Interviewer: The target is the DUF167 domain-containing protein from Anaerolinea thermolimosa. What are the two sequences?

Designer: Both are numbered straight along the chain.
Target: MKMRKNKASRFHDGQAGAAITVSVTQNASRNEIHAVQENGLIEVRLTEKNPGRVNEALLAFLGGILGGAAHPLEIVAGIQSSEKLVTILGLSAEQVQEKILAQIPHQ
Starting binder, a nanobody: QVQLQESGGGLVQAGGSLRLSCAASGSTSGILAMGWYRQAPGKQREFVAISFGRSTELAGSVKGRFTISRDNAKNTVYLQMNSLEPEDTAVYYCNVLRGFFHYWGQGTQVTVSA

The predicted pose of the binder on its target:
Amino acid sequence: MKMRKNKASRFHDGQAGAAITVSVTQNASRNEIHAVQENGLIEVRLTEKNPGRVNEALLAFLGGILGGAAHPLEIVAGIQSSEKLVTILGLSAEQVQEKILAQIPHQ
Amino acid sequence: QVQLQESGGGLVQAGGSLRLSCAASGSTSGILAMGWYRQAPGKQREFVAISFGRSTELAGSVKGRFTISRDNAKNTVYLQMNSLEPEDTAVYYCNVLRGFFHYWGQGTQVTVSA
Repeated sequence: MKMRKNKASRFHDGQAGAAITVSVTQNASRNEIHAVQENGLIEVRLTEKNPGRVNEALLAFLGGILGGAAHPLEIVAGIQSSEKLVTILGLSAEQVQEKILAQIPHQ
Repeated sequence: QVQLQESGGGLVQAGGSLRLSCAASGSTSGILAMGWYRQAPGKQREFVAISFGRSTELAGSVKGRFTISRDNAKNTVYLQMNSLEPEDTAVYYCNVLRGFFHYWGQGTQVTVSA
């Protein structure tokens, strides 16, 4: 696809990007992906204590895992909730799954 | 693997209403989110509405005009579209998120004439 990135490009289709669901626990001892539930819900712990800053902290943390500025992230649902839906441009679902699962100690 | 069946699209005059439905079947346990995206000619696919847990979200451009609802017993999501405008003309796609994977419907055409 030859389309340029812009605000419209934050929208993705199933071929050009992926989405994940996360459950955020604030005020943790470190930033981490704690677990992934069987249904795919990703349990994320963040050191951020301020509820007003948690979304920025989440996106920064996930961005470091998923490839930084090359793969823009957006919270598209659950902005005011601990459970959030996050979209990622430029990665397939398989690539995102691999990167997320690599953050979890092997069981 | 989730199969999606969409219905409810069509041609309508500006100011009218349509209700889209999308039923999910197959491996439906563990569906995390159900929603709607749309793609107008020459544009990228854009978010319209999502039902996720007990939360719903709508794109700013449709707030106040569209509502989303979900019948979890039937694994079905609905998009009620009121006060339709020509700018709402697009193919509307159902989307289901299960695990890390999106499942997409084939799309249903909504055409709003002046």
Every verdict on binding here comes from a computed score of the interface, and the structures are computed too; nothing is measured.

Interviewer: The first candidate changes one CDR1 residue of that starting design, L32D. Might the L32D variant be expected to bind the target more poorly?

Designer: Yes, much poorer binding is predicted, so the starting design remains the running best. L32 rests against target T21, N39 and G40. With D32 the model settles on no reliable placement, so there are no new contacts to read. A likely reason is that a charged side chain replaces a greasy one in a spot that offers it no evident partner.

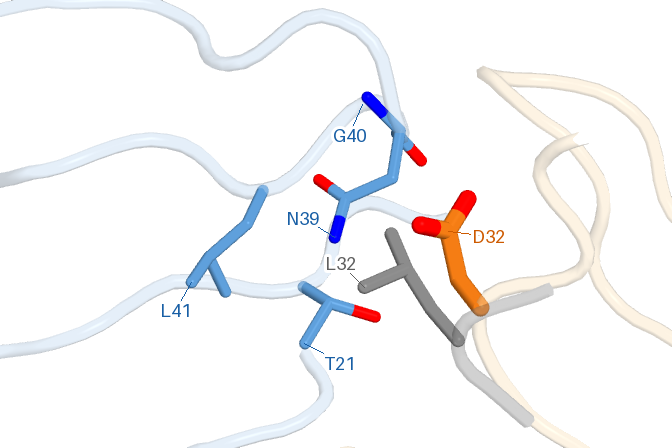
Close-up of L32D, with the old side chain in gray, the new one in orange and target residues T21, N39, G40 and L41 in blue. Throughout, dashed lines are the polar contacts of just the one model drawn; the text follows the consensus of the predictions, so the two can differ.

Interviewer: The next candidate carries four mutations: G30N, L32G and A33T in CDR1, and E57D in CDR2. Rate the set: helps, hurts, or neutral?

Designer: Helps, by a large predicted margin, and all four carry forward in the new running best. N30 now lies against target E38 and N39, where G30 only grazed N39. G32 gives up most of L32's contact. T33 reaches target T21, which A33 did not. D57 hydrogen-bonds to the backbone of target G78, while E57 only brushed V76 and A77. The binder also shifts, bringing F47 onto V76 and A77 and F52 onto G78. The new polar contacts probably contribute, but the four mutations came together, so none can claim the gain.

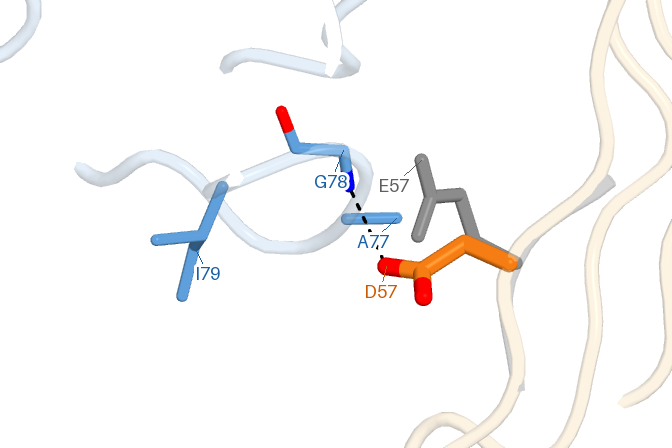
Close-up of E57D, with the old binder laid onto the new pose and target residues A77, G78 and I79 drawn.

Interviewer: Now I50V in CDR2 joins G99V, F100N and F101Y in CDR3. What does this set do to the strength of the complex?

Designer: It weakens it greatly, according to the prediction, and the running best stands. In that design, I50 touches target L85, G99 pairs backbone to backbone with N39, and F101 lies on A93 and E94. F100 fills a mostly greasy pocket of target I20, V36, I42, V96 and I100, with Q97 alongside. The variant has no dependable pose. Polar N100 looks ill suited to that pocket, though the set doesn't separate its effect from the others.

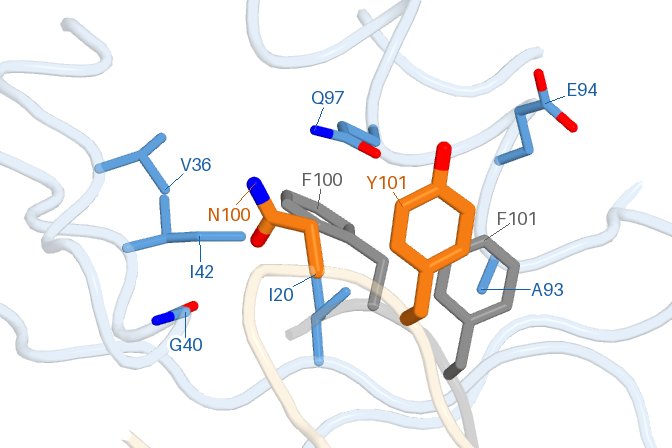
Close-up of F100N and F101Y, with target residues I20, V36, G40, I42, A93, E94 and Q97 drawn.

Interviewer: A single CDR2 mutation follows, S55T. Would one anticipate the S55T variant to bind the target less well than the running best?

Designer: Yes, the model predicts weaker binding, by a clear but not extreme margin, so S55 stays. T55 keeps every hydrogen bond S55 makes, to target S81 and E83. The losses are nearby: T33 leaves T21, and F52 leaves A77 and G78, while D57 gains A77. The extra methyl group may crowd the loop a little.

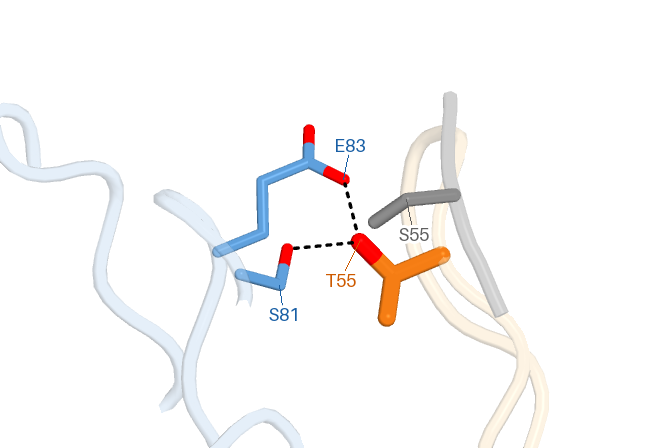
Close-up of S55T, with target residues S81 and E83 drawn.

Interviewer: Next come G32D in CDR1 and F52W, G53A and D57Y in CDR2. With this set, is binding to the target tightened or loosened?

Designer: Loosened, and severely, by the look of the prediction; nothing carries forward. Before the change, F52 spreads over target T21, A77, G78, E83, K84 and L85, D57 holds the G78 backbone, and G32 and G53 make only slight contact with N39 and E83. No trustworthy pose emerges afterwards. Y57 can't supply the acid's charge, but the contacts don't show which mutation does the damage.

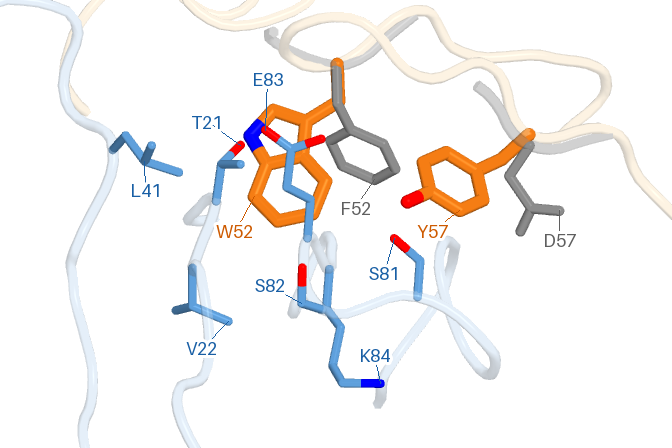
Close-up of F52W and D57Y, with the variant laid onto the earlier pose and target residues T21, V22, L41, S81, S82, E83 and K84 drawn.

Interviewer: D57 now changes alone, to leucine. Would D57L be considered an affinity-maturing change?

Designer: No, it is predicted to erode affinity badly, and D57 is kept. The hydrogen bond to the target's G78 backbone disappears, and L57 only skims V76. The binder shifts as well: N30 leaves E38, T33 leaves T21 and F47 leaves V76. Leucine has no polar group to replace the lost bond, which probably explains much of the drop.

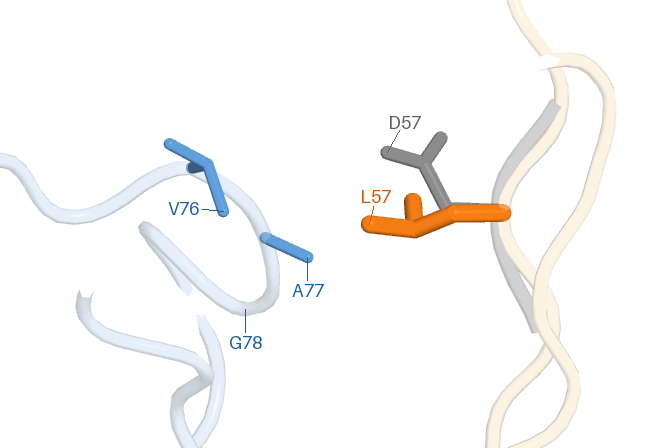
Close-up of D57L, with the old binder laid onto the new pose and target residues V76, A77 and G78 drawn.

Interviewer: The next set is T33N in CDR1 with N95L, G99N and H102R in CDR3. Might this variant be expected to bind the target more poorly?

Designer: Yes, far poorer binding is predicted, and the running best is unchanged. That is surprising from the contacts. N33 still touches target T21 and adds a hydrogen bond to it, N99 keeps the backbone pairing with N39, and R102 forms a salt bridge with D13 while staying on A19. L97 gains A19 too. Residue 95 has no steady contact in either version. The one listed loss is F100's touch on I100 as the binder shifts, which hardly accounts for so large a fall.

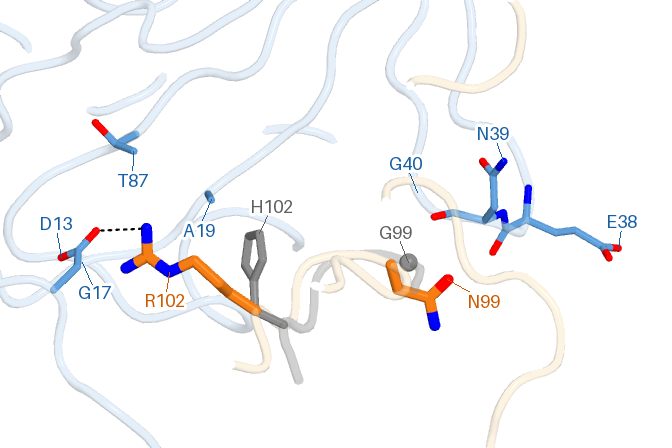
Close-up of H102R and G99N, with target residues D13, G17, A19, E38, N39, G40 and T87 drawn.

Interviewer: Then I31F in CDR1, F52L and G53A in CDR2, and L97V in CDR3. Rate this set: helps, hurts, or neutral?

Designer: Hurts, to a plain degree in the prediction, so the running best holds. L52 keeps only target E83 out of F52's broad patch, and V97 gives up L97's firm contact with I20. F31 merely grazes N39, as I31 does. There are gains: A53 makes a backbone hydrogen bond to E83, and H102 bonds to the backbone of G17. The smaller side chains at 52 and 97 probably cover less of the target, but the mutations can't be separated.

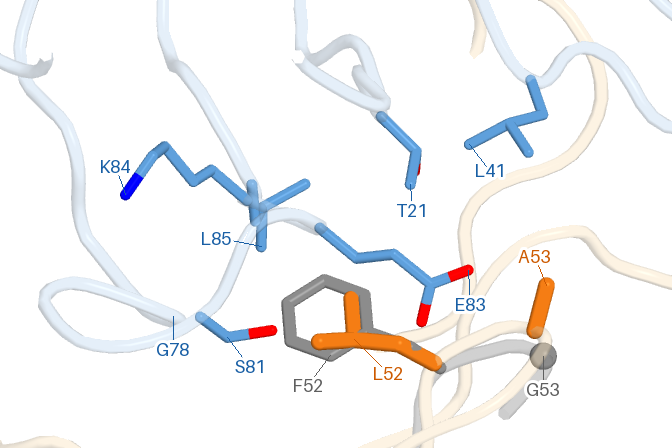
Close-up of F52L and G53A, with target residues T21, L41, G78, S81, E83, K84 and L85 drawn.

Interviewer: Another foursome: I31A in CDR1, S55T and D57Y in CDR2, and H102A in CDR3. What does it do to the strength of the complex?

Designer: It weakens it greatly in the prediction, and none of the four is adopted. At stake are S55's hydrogen bonds to target S81 and E83, D57's bond to the G78 backbone, H102's contact with A19 and I31's light touch on N39. The variant yields no reliable pose, so its contacts explain nothing directly. Losing the acid at 57 is a plausible contributor, no more.

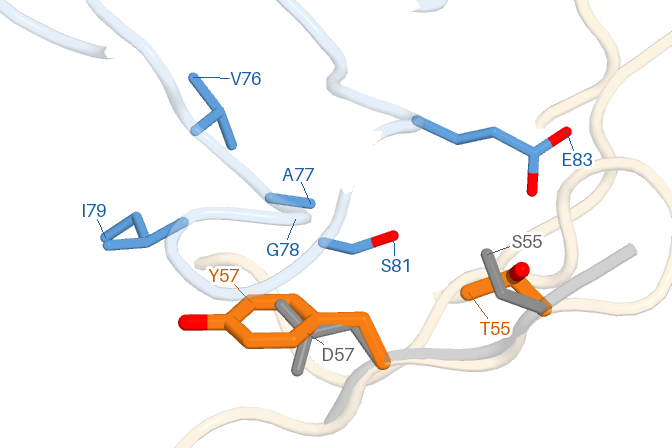
Close-up of D57Y and S55T, with the variant laid onto the earlier pose and target residues V76, A77, G78, I79, S81 and E83 drawn.

Interviewer: Back to a single CDR1 mutation, T33I. Would one anticipate the T33I variant to bind the target less well than the running best?

Designer: Yes, much poorer binding is predicted, and T33 remains. T33 sits against target T21; I33 turns to L85 instead, and D57 loses its packing against G78. Isoleucine trades threonine's hydroxyl for a purely greasy group, which may be why it prefers the leucine.

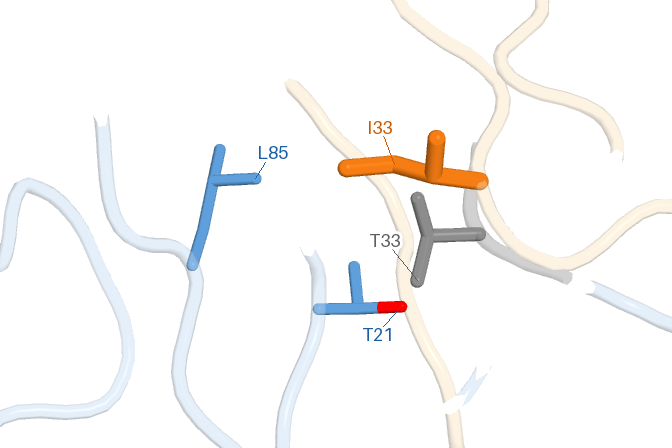
Close-up of T33I, with target residues T21 and L85 drawn.

Interviewer: In CDR3, L97P is tried alone. With L97P, is binding to the target tightened or loosened?

Designer: Loosened, and heavily, by the look of the prediction; L97 stays. It rests on target I20, whereas P97 only brushes T21 and N39. The whole binder shifts, and N30 loses E38 and N39 while T33 loses T21. Proline is rigid and probably reshapes the loop, which would fit damage reaching as far as CDR1.

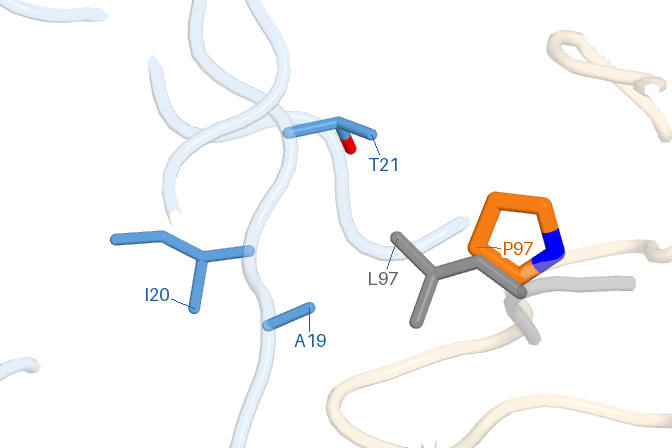
Close-up of L97P, with target residues A19, I20 and T21 drawn.

Interviewer: Now G32S in CDR1, F52Q in CDR2, and F101A and H102D in CDR3. Would this set be considered affinity-maturing?

Designer: No, it erodes affinity to a plain degree, the model predicts, and the running best is untouched. S32 gains a fuller contact with target N39, and D102 moves from A19 to F11. Against that, Q52 keeps only T21 from F52's patch, and A101 loses A93 and E94. R54 and S55 also drop their backbone hydrogen bonds to E83. Two phenylalanines are gone, a likely part of the cost, though the set leaves their shares unknown.

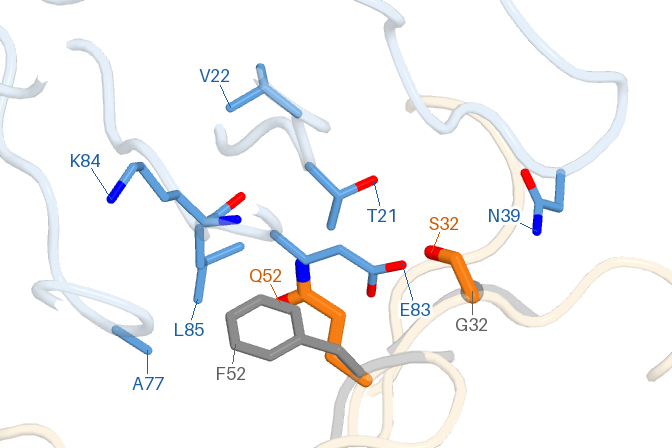
Close-up of F52Q and G32S, with target residues T21, V22, N39, A77, E83, K84 and L85 drawn.

Interviewer: Position 57 again, this time D57M. Might the D57M variant be expected to bind the target more poorly?

Designer: Yes, far poorer binding is expected from the prediction, so D57 holds its place. M57 makes only a passing contact with target V76, and the hydrogen bond to the G78 backbone is lost. T33 leaves T21, and F47 leaves V76 and A77. As with leucine, the likely problem is a side chain unable to replace the acid's polar contact.

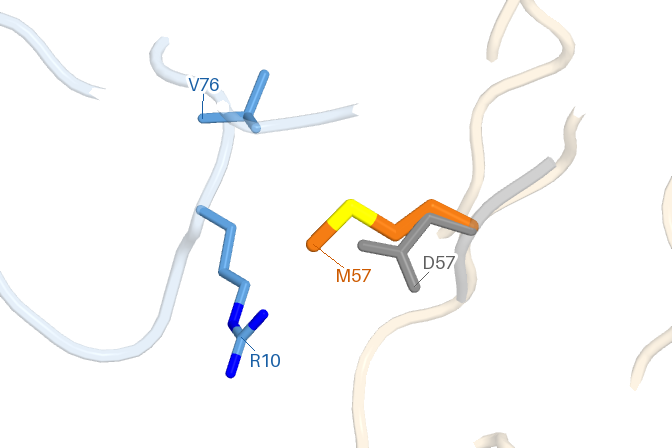
Close-up of D57M, with the old binder laid onto the new pose and target residues R10 and V76 drawn.

Interviewer: D57N keeps nearly the same size but removes the charge. Rate D57N: helps, hurts, or neutral?

Designer: Hurts, and by a large predicted margin; the aspartate is retained. N57 does hydrogen-bond, but to the backbone of target V76 rather than G78, and it rests on A77. The binder shifts, T33 loses T21, and F47 trades V76 and A77 for F11. So a polar side chain of similar size isn't enough here; the missing charge may be what redirects the bond.

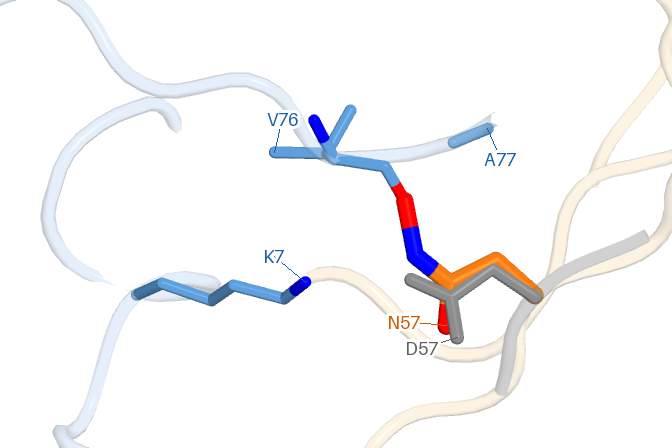
Close-up of D57N, with the old binder laid onto the new pose and target residues K7, V76 and A77 drawn.

Interviewer: Elsewhere in CDR2, G53E puts an acid near the target's own E83. What does G53E do to the strength of the complex?

Designer: It strengthens it, to a plain degree in the prediction, and E53 joins the running best. G53 only grazes target E83; E53 makes a backbone hydrogen bond to it, even though the two like charges sit close together. L97 adds A19 to its contacts, while H102 leaves A19. The backbone bond may outweigh the repulsion, but the contacts don't prove it.

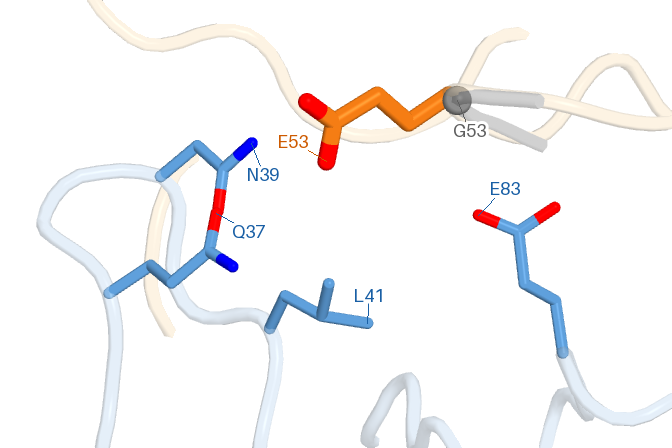
Close-up of G53E, with target residues Q37, N39, L41 and E83 drawn.

Interviewer: On that E53 design, a candidate combines F52M, S55T and L58A in CDR2 with H102S in CDR3. Would one anticipate this variant to bind the target less well than the running best?

Designer: No, comparable binding is predicted, and the running best stays. M52 keeps only target E83 and K84 from F52's patch, T55 retains both hydrogen bonds to E83, and S102 scarcely meets F11, where H102 now rests. Residue 58 has no steady contact either way. L97 loses I20, and Q44 gains D13. The contacts look thinner than the level result suggests, and offsetting effects can't be ruled out.

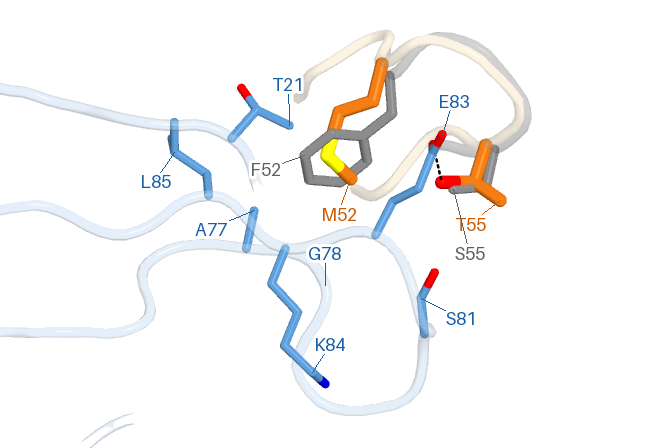
Close-up of F52M and S55T, with target residues T21, A77, G78, S81, E83, K84 and L85 drawn.

Interviewer: D57S tries a small, uncharged polar residue. With D57S, is binding to the target tightened or loosened?

Designer: Loosened, by the look of the prediction, to a plain degree, so D57 survives again. S57 still hydrogen-bonds to the backbone of target G78 but no longer rests against that residue, and L97 loses A19. Serine is smaller and uncharged, which probably leaves the contact less complete.

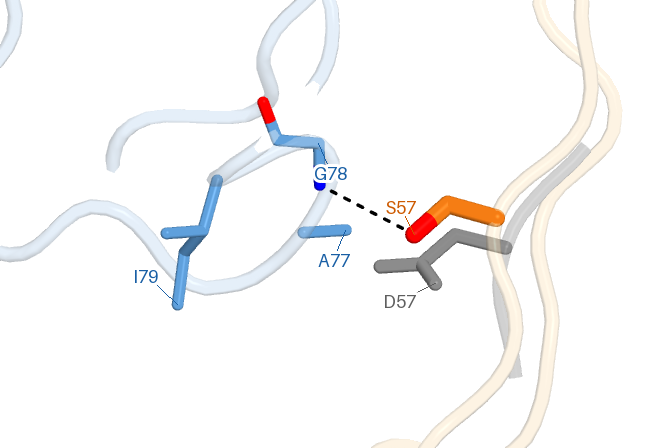
Close-up of D57S, with target residues A77, G78 and I79 drawn.

Interviewer: The next candidate has I31P and T33P in CDR1, I50R in CDR2 and F100L in CDR3. Would this set be considered affinity-maturing?

Designer: No, it erodes affinity severely in the prediction, and the running best is unchanged. T33's contact with target T21, I50's with L85 and F100's place in the greasy pocket are all put at risk, and no dependable pose results. Two prolines in one loop and a charge facing a leucine are plausible troubles, but the set doesn't rank them.

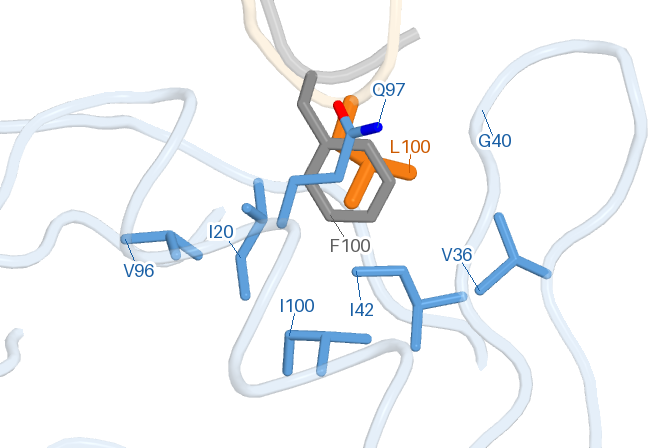
Close-up of F100L, with target residues I20, V36, G40, I42, V96, Q97 and I100 drawn.

Interviewer: Which design finishes as the overall best?

Designer: The one with G30N, L32G, A33T, G53E and E57D, predicted to bind far better than the starting design.
Final binder: QVQLQESGGGLVQAGGSLRLSCAASGSTSNIGTMGWYRQAPGKQREFVAISFERSTDLAGSVKGRFTISRDNAKNTVYLQMNSLEPEDTAVYYCNVLRGFFHYWGQGTQVTVSA

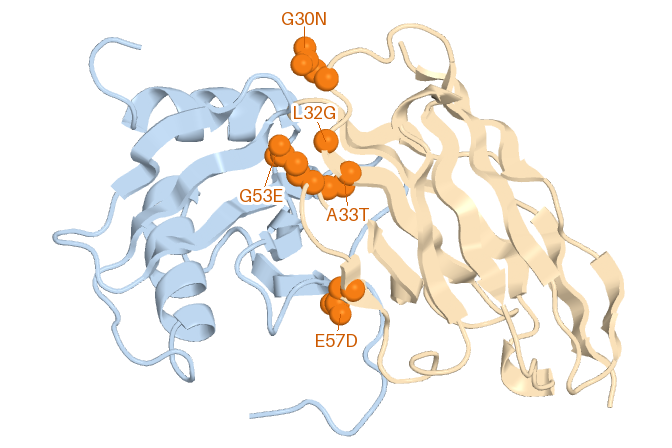
The whole final complex, with the target in pale blue, the binder in pale orange and the side chains that differ from the start as orange spheres.

Interviewer: So what does this target want from a binder?

Designer: The predictions favor aspartate at 57 most clearly. It bonds to the backbone of target G78 and rests against it; leucine, methionine, asparagine and serine each lose ground when tried alone, serine the least. At 33 they favor threonine, against target T21, over isoleucine. At 97 they favor leucine, on A19 and I20, and warn against proline.

In CDR3, an aromatic F100 suits the greasy pocket around target I20, V36, I42, V96 and I100, and F101 covers A93 and E94. Replacements at both appear only in losing sets, so that advice is less certain. G99 adds a backbone pairing with N39.

In CDR2, F52 covers the most ground, from target T21 to L85. Its tryptophan, leucine and glutamine versions sit in losing sets, yet methionine sits in one that breaks even, so phenylalanine is favored rather than proven essential. E53, R54 and S55 all bond to E83. E53 is predicted to help on its own despite the like charge, while S55T hurts alone but is tolerated in that same break-even set.

In CDR1, N30 meets target E38 and N39, though its own share of the gain is untested. Aspartate at 32 is best avoided: it fares badly in the predictions alone in place of leucine, and again within a set in place of glycine. Around target F11, Y37, H102 and W104 supply contact, and position 102 looks the more forgiving, since serine there is part of the break-even set.